# Designing a minibinder against a DUF4145 domain-containing protein from Burkholderiales

Target sequence: MLIGMFVSEWATAEFYLGLVLGRLLLAPEYLSRTYTDSLGAAQLQDSIRQAVGIQKERYSGKLVADDLLDEVLALNRKIEHLRSLRNKFAHFCWMRASDEEMFGTNFSGAAPNDKRHKRSFASLKVDEIRQQHQELFRAVERLRTIVGEIPEVSEEAAIAAFKASRDGL

Starting binder sequence: MDEEESREFKLALKDNFKLLLKIAKRARRRRRGGDDDDDDDDDEFLEKKLEELEDMIESGESVDDVFEAYIKFMLAMRELVNK

Modelled complex:
């Protein structure tokens, strides 16, 4: 249950990171979702760093305040640090060792004798898993709020640009 | 918006488009399973849109006109990603 909750919350984190990226790129949500939905987590997080860099370099805090951009980077980094744990939850076989501990192992039957399929082990306390899920949940709640604080490209402006494009062709 | 701010905004749109172009190329590769040899004409089309945006900025087009082109080019890029 807790591992499934973490993995589910991770998907929500990727969704809101995608919305943040689209807003930083001044892209209406309906356009930006096409691009961000296809990114893996590492590419999404790298793209967010680049988009924040553009905001800082070109706008110097005039469009999105520097303290908000710094918070985006901090949340992005926090979620990035949790990615290795998410990968263990998604790819290890987990079993209950006790009421208080989970034991996991990296099982691989796909490529014998490949070093990257070398067996590894992890033991996590249930309280640790709960704490990491709570950290992720709080980060996601803050991302949801931050999306609303980043200026939105007006749908009217985007529709006008689309109509002008169609009429000029 | 003063002249310096207008130029920085236009340059930001250009930088944003370069990032979106990189994202779009990766998105097409993932949808097609990593074979990108068929995509050279589409990549050239998108690179020409970046050049067009750069030319508008250098020729002094208004912020509104550059932004309108930016949205238009995103729509064209979206069509290629969804193809």
């Amino acid at each position: 249950m807790l591992i499934g909750m973490f993995v589910s919350e991770w998907a929500t984190a990727e969704f809101y990171l995608g919305l943040v990226l689209g807003r930083l790129l001044l892209a209406p949500e309906y356009l930006s979702r096409t691009y961000t939905d296809s990114l893996g987590a590492a590419q999404l997080q790298d793209s967010i760093r680049q988009a924040v860099g553009i905001q800082k370099e070109r706008y110097s805090g005039k469009l999105v305040a520097d303290d908000l951009l710094d918070e985006v980077l901090a949340l992005n980094r926090k979620i990035e640090h949790l990615r290795s744990l998410r990968n263990k939850f998604a790819h290890f076989c987990w079993m209950r060792a006790s009421d208080e501990e989970m034991f996991g192992t990296n099982f691989s039957g796909a490529a014998p004798n490949d070093k990257r399929h070398k067996r590894s082990f992890a033991s996590l306390k249930v309280d640790e898993i709960r704490q990491q899920h709570q950290e992720l949940f709080r980060a996601v709640e803050r991302l949801r709020t931050i999306v609303g604080e980043i200026p939105e490209v007006s749908e009217e402006a985007a529709i006008a640009a689309f109509k002008a494009s169609r009429d000029g062709l | 918006m003063d002249e310096e701010e207008s130029r920085e905004f236009k340059l930001a749109l250009k930088d944003n488009f370069k990032l979106l172009l990189k994202i779009a190329k990766r998105a097409r590769r993932r949808r097609r399973g990593g074979d990108d040899d068929d995509d050279d004409d589409d990549d050239e089309f998108l690179e020409k849109k970046l050049e067009e945006l750069e030319d508008m900025i250098e020729s002094g087009e208004s912020v509104d006109d550059v932004f309108e082109a930016y949205i238009k080019f995103m729509l064209a890029m979206r069509e290629l990603v969804n193809k």

All structures and outcomes here are computational predictions, not results from an assay.

## Round 1: N16V/I23M/M77G/R78W

Versus the template (the best design so far, initially the starting sequence), the N16V/I23M/M77G/R78W variant is probably an equally good binder. In binder helix 1, V16 gives up asparagine's hydrogen bond to the target L25 backbone and lies against target L25, L26 and I54. The longer M23 keeps isoleucine's contacts with target Y35 and L39 and also reaches L21, L25, T36 and S47.

In binder helix 3, G77 loses most of methionine's contact with target Y35, while W78 sits against target T34 and keeps the backbone hydrogen bond to Y35. Gains and losses may cancel. The template is unchanged.

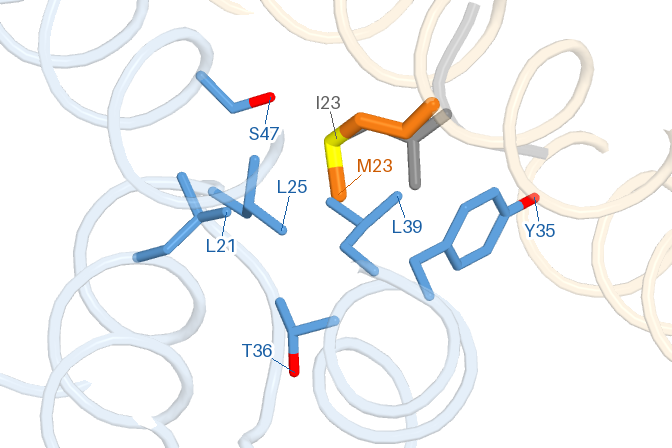
Binder mutation I23M with target L21, L25, Y35, T36, L39 and S47, showing the old side chain in gray, the new one in orange and target residues in blue. Only one of the repeated predictions is pictured each time, with dashes for its possible hydrogen bonds; the text counts only contacts that most of the models share.

## Round 2: L11E/M74Y

In the event of L11E/M74Y, affinity for the target will probably fall sharply. Binder position 11, in helix 1, rests against target R58 as either leucine or glutamate, and the new charge forms no salt bridge. In helix 3, the binder's Y74 keeps methionine's contacts with target A27 and L31, adds packing against P28 and Y35, and hydrogen bonds to the S32 backbone.

Meanwhile, binder N16 loses its hydrogen bond to target L25. A rigid ring at 74 may shift the fit despite its extra contacts, though L11E could also be responsible. Both mutations are dropped.

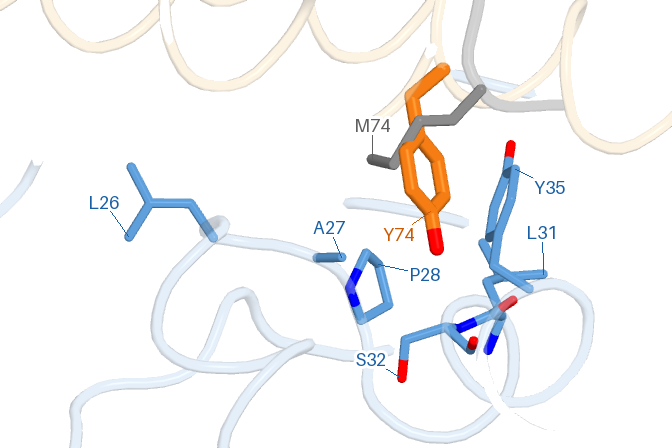
Binder mutation M74Y with target L26, A27, P28, L31, S32 and Y35.

## Round 3: I71L/M74F

I71L/M74F: a worse binder, by prediction. Both positions are in binder helix 3. I71 touches target P28, A158 and A161, whereas the differently branched leucine retains only A158. F74 adds packing against target S32 and Y35 but loses the backbone hydrogen bond to Y35.

A second setback involving an aromatic at 74 suggests that rings fit poorly there, although neither is tested alone. The template stays.

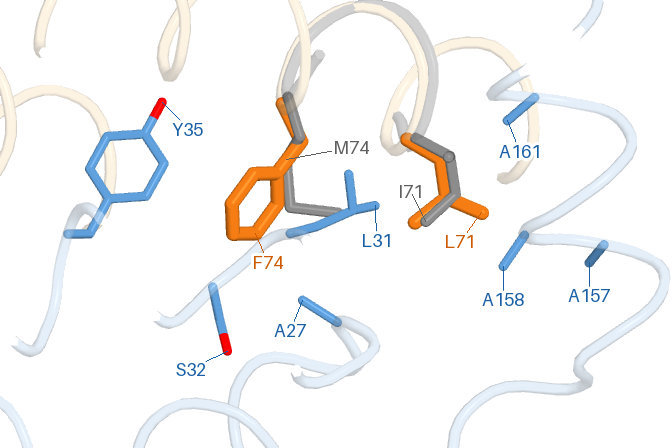
Binder mutations I71L and M74F with target A27, L31, S32, Y35, A157, A158 and A161.

## Round 4: E8Q/R26E

As a result of E8Q/R26E, predicted affinity increases. In binder helix 1, Q8 still lies against target R58 but lacks glutamate's salt bridge, so that charge pair appears dispensable. Farther along, E26 keeps arginine's contact with target Q43 and adds a hydrogen bond, a natural pairing of carboxylate and amide. Binder R78 also gains contact with target L31.

Neither mutation can take the credit alone. Both enter the template.

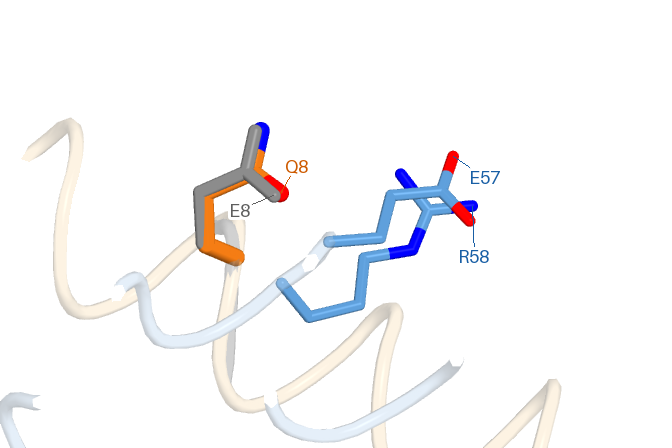
Binder mutation E8Q with target E57 and R58.

## Round 5: E26R/L75A

The E26R/L75A variant is expected to bind the target about the same as the template. Restoring arginine at binder position 26 removes the hydrogen bond to target Q43 but preserves the packing. In helix 3, shortening L75 to alanine leaves it only grazing target L31.

Neither interaction seems essential, which cautions against attributing round 4 to the Q43 hydrogen bond. The template keeps E26 and L75.

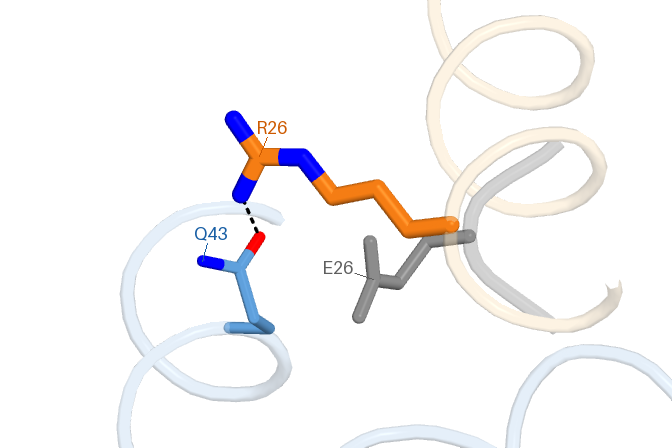
Binder mutation E26R with target Q43.

## Round 6: L20M/R78P

Introduced into the template, L20M/R78P produces a predicted loss in binding to the target. M20, in binder helix 1, contacts target L25 and Y35 just as leucine does. In helix 3, P78 still touches target T34 but loses arginine's contact with L31 and the backbone hydrogen bond to Y35.

Proline lacks an amide hydrogen and tends to distort helices, making it the likelier cause, though the pair is not separated. Neither mutation is kept.

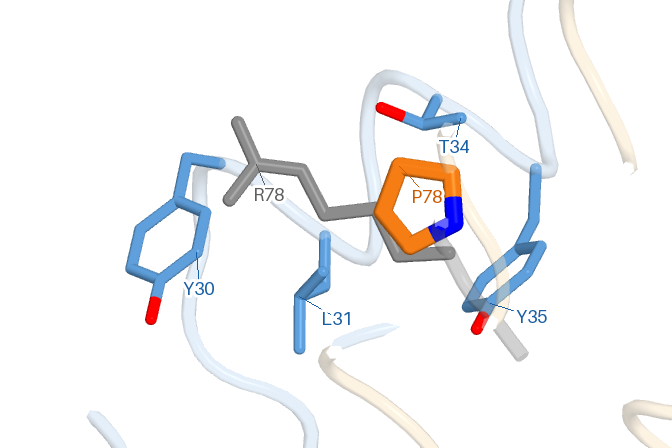
Binder mutation R78P with target Y30, L31, T34 and Y35.

## Round 7: Q8N

Versus the template, the Q8N variant probably binds equally well. Asparagine is one methylene shorter than glutamine and scarcely reaches target R58. This single mutation suggests that close packing from binder position 8 contributes little. Q8 remains.

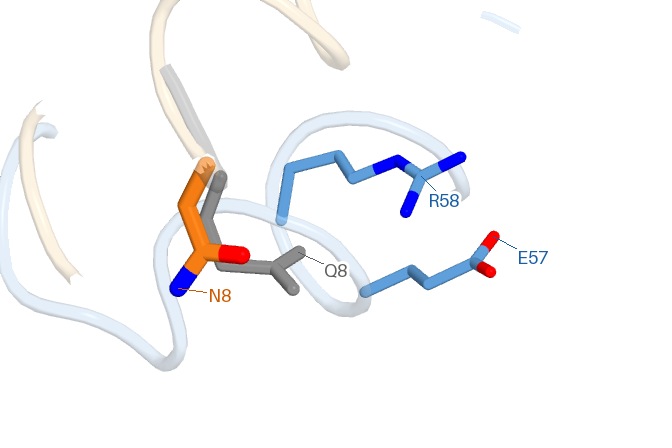
Binder mutation Q8N with target E57 and R58.

## Round 8: A12G

With A12G, affinity for the target will probably increase. Alanine at this position in binder helix 1 presses against target R58, while glycine only brushes I54, R58 and Y59.

No new contact explains the gain, and glycine usually destabilizes helices. Removing the methyl group may relieve crowding and let the helix settle against the target. A12G joins the template.

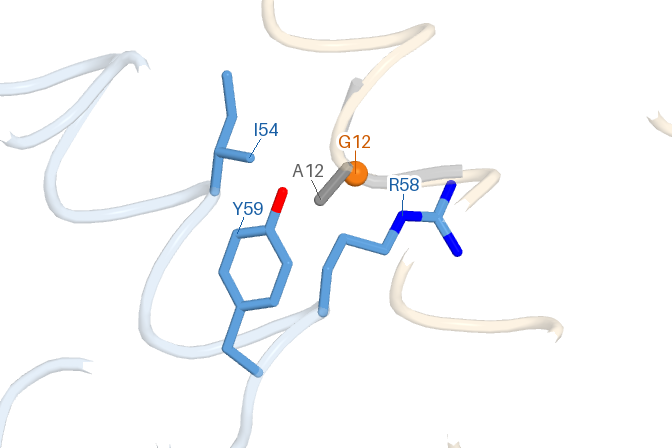
Binder mutation A12G with target I54, R58 and Y59.

## Round 9: L20F/E26F

L20F/E26F: no predicted change in binding. In binder helix 1, the F20 ring keeps leucine's contacts with target L25 and Y35 and extends to A27 and S32. F26 cannot make glutamate's hydrogen bond to target Q43 and hardly meets that residue.

The largely hydrophobic site around position 20 appears to have room for a ring, but any benefit is either small or offset. The template is unchanged.

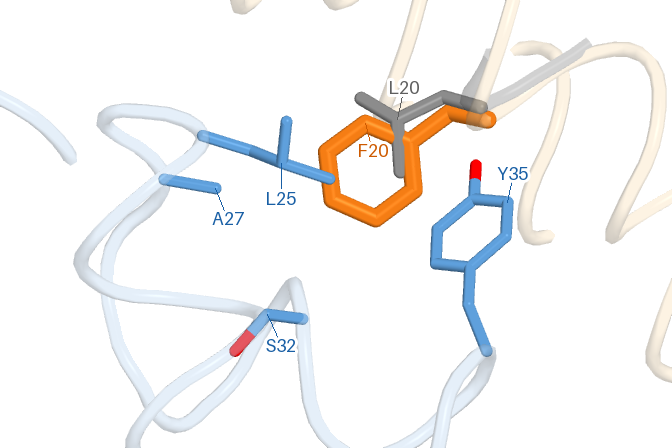
Binder mutation L20F with target L25, A27, S32 and Y35.

## Round 10: N16S/L20F/A27I/M74L

As a result of N16S/L20F/A27I/M74L, modelled affinity rises. In binder helix 1, the small S16 stays against target L25 without asparagine's backbone hydrogen bond, and F20 again spans target L25, A27, S32 and Y35. At binder position 27, alanine only skims target S38, whereas isoleucine rests on both Y35 and S38.

In helix 3, L74 lets go of target A27 but retains L31 and the backbone hydrogen bond to Y35. Binder V63 also picks up target F162. Better hydrophobic packing around target Y35 is a plausible explanation, with L74 perhaps leaving room for F20, but no mutation is isolated. All four enter the template.

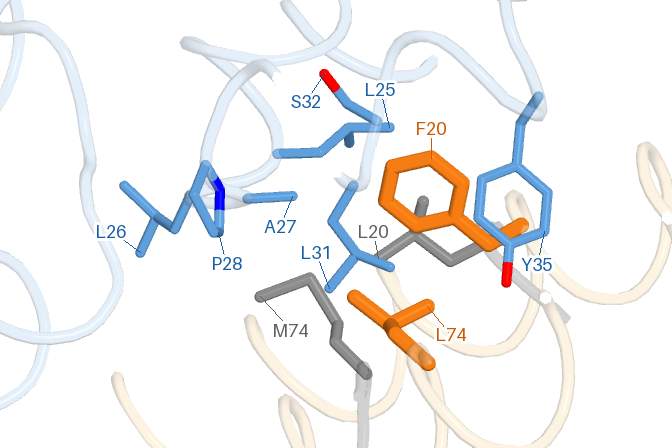
Binder mutations M74L and L20F with target L25, L26, A27, P28, L31, S32 and Y35.

## Round 11: F9R

The F9R variant should, by prediction, bind the target about as well as the template. F9, early in binder helix 1, sits among target Y59, L63 and F162. Arginine retains only Y59, and binder V63 loses target F162 as well.

This hydrophobic cluster looks valuable, yet the result suggests it is not critical. The template keeps F9.

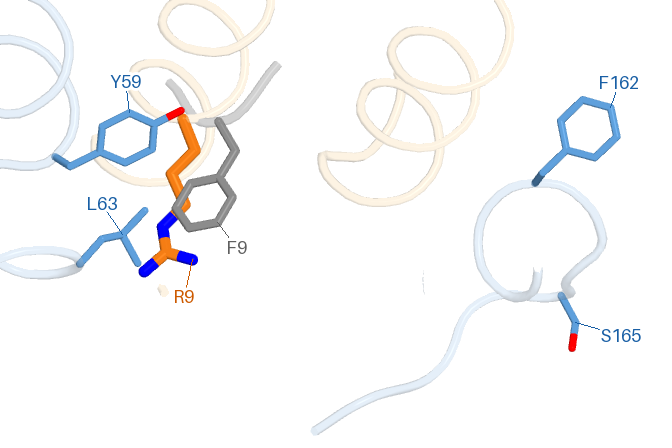
Binder mutation F9R with target Y59, L63, F162 and S165.

## Round 12: F20V/I23R/A24I/Y70K

Introduced into the template, F20V/I23R/A24I/Y70K produces a loss in computed binding. In binder helix 1, V20 touches only target Y35, giving up L25, A27 and S32. R23 keeps target Y35 and L39 and adds a salt bridge to D46 and a hydrogen bond to S47. The bulkier I24 meets target Y35 as alanine does.

In helix 3, K70 keeps tyrosine's hydrogen bond to the target L25 backbone and adds one to L26. However, binder L74 and R78 lose their backbone hydrogen bonds to target Y35, and binder M77 loses its packing there. The new polar interactions apparently cannot make up for a disturbed fit around Y35. None of these mutations is kept.

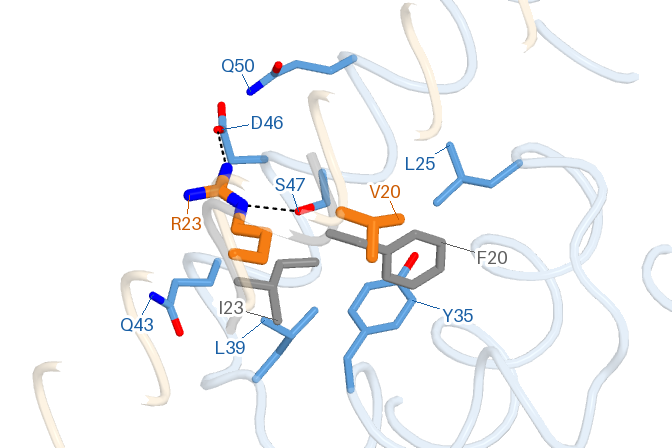
Binder mutations I23R and F20V with target L25, Y35, L39, Q43, D46, S47 and Q50.

## Round 13: L13Y/R31V

Versus the template, the L13Y/R31V variant is probably neither stronger nor weaker. In binder helix 1, Y13 keeps leucine's contact with target L26 and also reaches Y59, while binder F9 and V63 both lose target F162. Binder R31 is only marginally in touch with target S38, and valine has no lasting target contact.

The tyrosine seems to trade one set of contacts for another, and position 31 looks peripheral. The template stays.

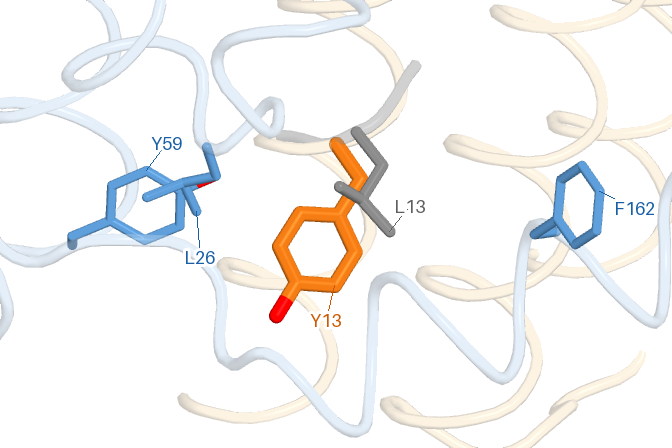
Binder mutation L13Y with target L26, Y59 and F162.

## Round 14: E5R/S16R/F67I/V81I

In the event of E5R/S16R/F67I/V81I, affinity will probably decrease. In binder helix 1, R5 forfeits glutamate's salt bridge to target K62 and lies against Y59 and L169 instead. R16 extends beyond target L25 to L26 and I54, hydrogen bonding to Q55 and the L24 backbone.

In helix 3, I67 keeps target A158 and I159 but exchanges F162 for E155, and I81 keeps target Y35 but loses T34. Placing a large charged group among hydrophobic residues at 16 may be costly, as may the lost salt bridge or aromatic contact. The causes cannot be separated, and all four mutations are dropped.

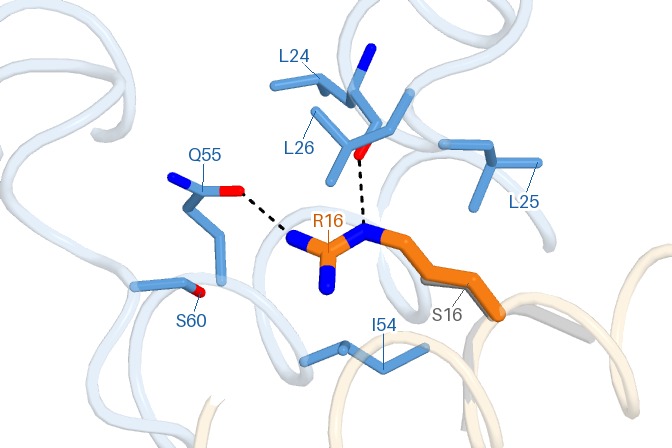
Binder mutation S16R with target L24, L25, L26, I54, Q55 and S60.

## Round 15: F67Y/R78K

F67Y/R78K: no change in expected binding. In binder helix 3, Y67 stays against target A158 and I159, loses F162, and gains a hydrogen bond to the L26 backbone. K78 reproduces arginine's contacts with target L31 and T34 and its backbone hydrogen bond to Y35. Both conservative mutations appear tolerated, and the template is unchanged.

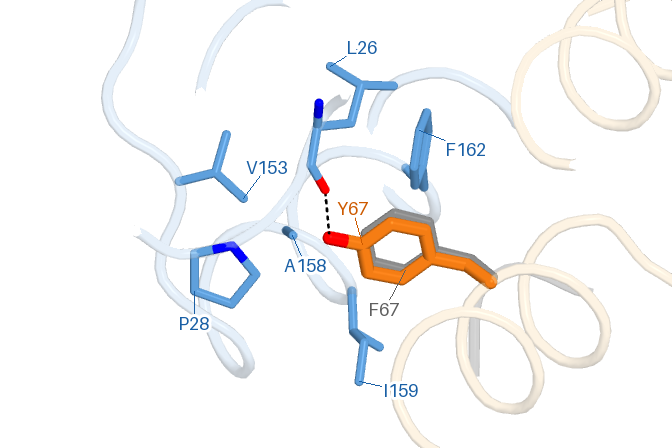
Binder mutation F67Y with target L26, P28, V153, A158, I159 and F162.

## The final design

The best design is the template from round 10, which carries E8Q/A12G/N16S/L20F/R26E/A27I/M74L. It is predicted to bind far better than the starting design, with a confidently modelled interface.

Final binder sequence: MDEEESRQFKLGLKDSFKLFLKIAKEIRRRRRGGDDDDDDDDDEFLEKKLEELEDMIESGESVDDVFEAYIKFLLAMRELVNK

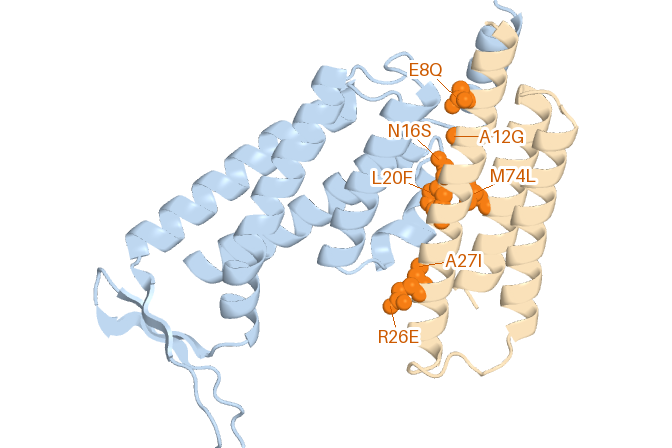
The whole final complex, with the target in pale blue, the binder in pale orange and side chains that differ from the start as orange spheres.

## What this target wants from a binder

The predictions favor hydrophobic packing around target L25, L31 and Y35, supplied by binder helices 1 and 3. The best arrangement has phenylalanine at binder position 20, isoleucine at 23 and 27, and leucine at 74, with backbone hydrogen bonds from 74 and 78 to target Y35. Binder I71 covers target P28, and an aromatic at 67 suits the surface around target A158 and I159.

Near target I54 and R58, the predictions favor glycine at binder position 12, the only improvement traced to a single mutation. Serine or another modest, uncharged residue fits 16. Binder E5, D15 and D64 pair with target K62, R58 and R166, although these salt bridges are not tested individually. Binder positions 8, 9, 26, 31 and 75 appear more forgiving.

The predictions argue against aromatics at 74, proline at 78, arginine at 16, and shrinking 20 while placing a charge at 23, though each of these appears only alongside other mutations. Overall, they favor a close fit around target Y35 over extra polar contacts that come at its expense.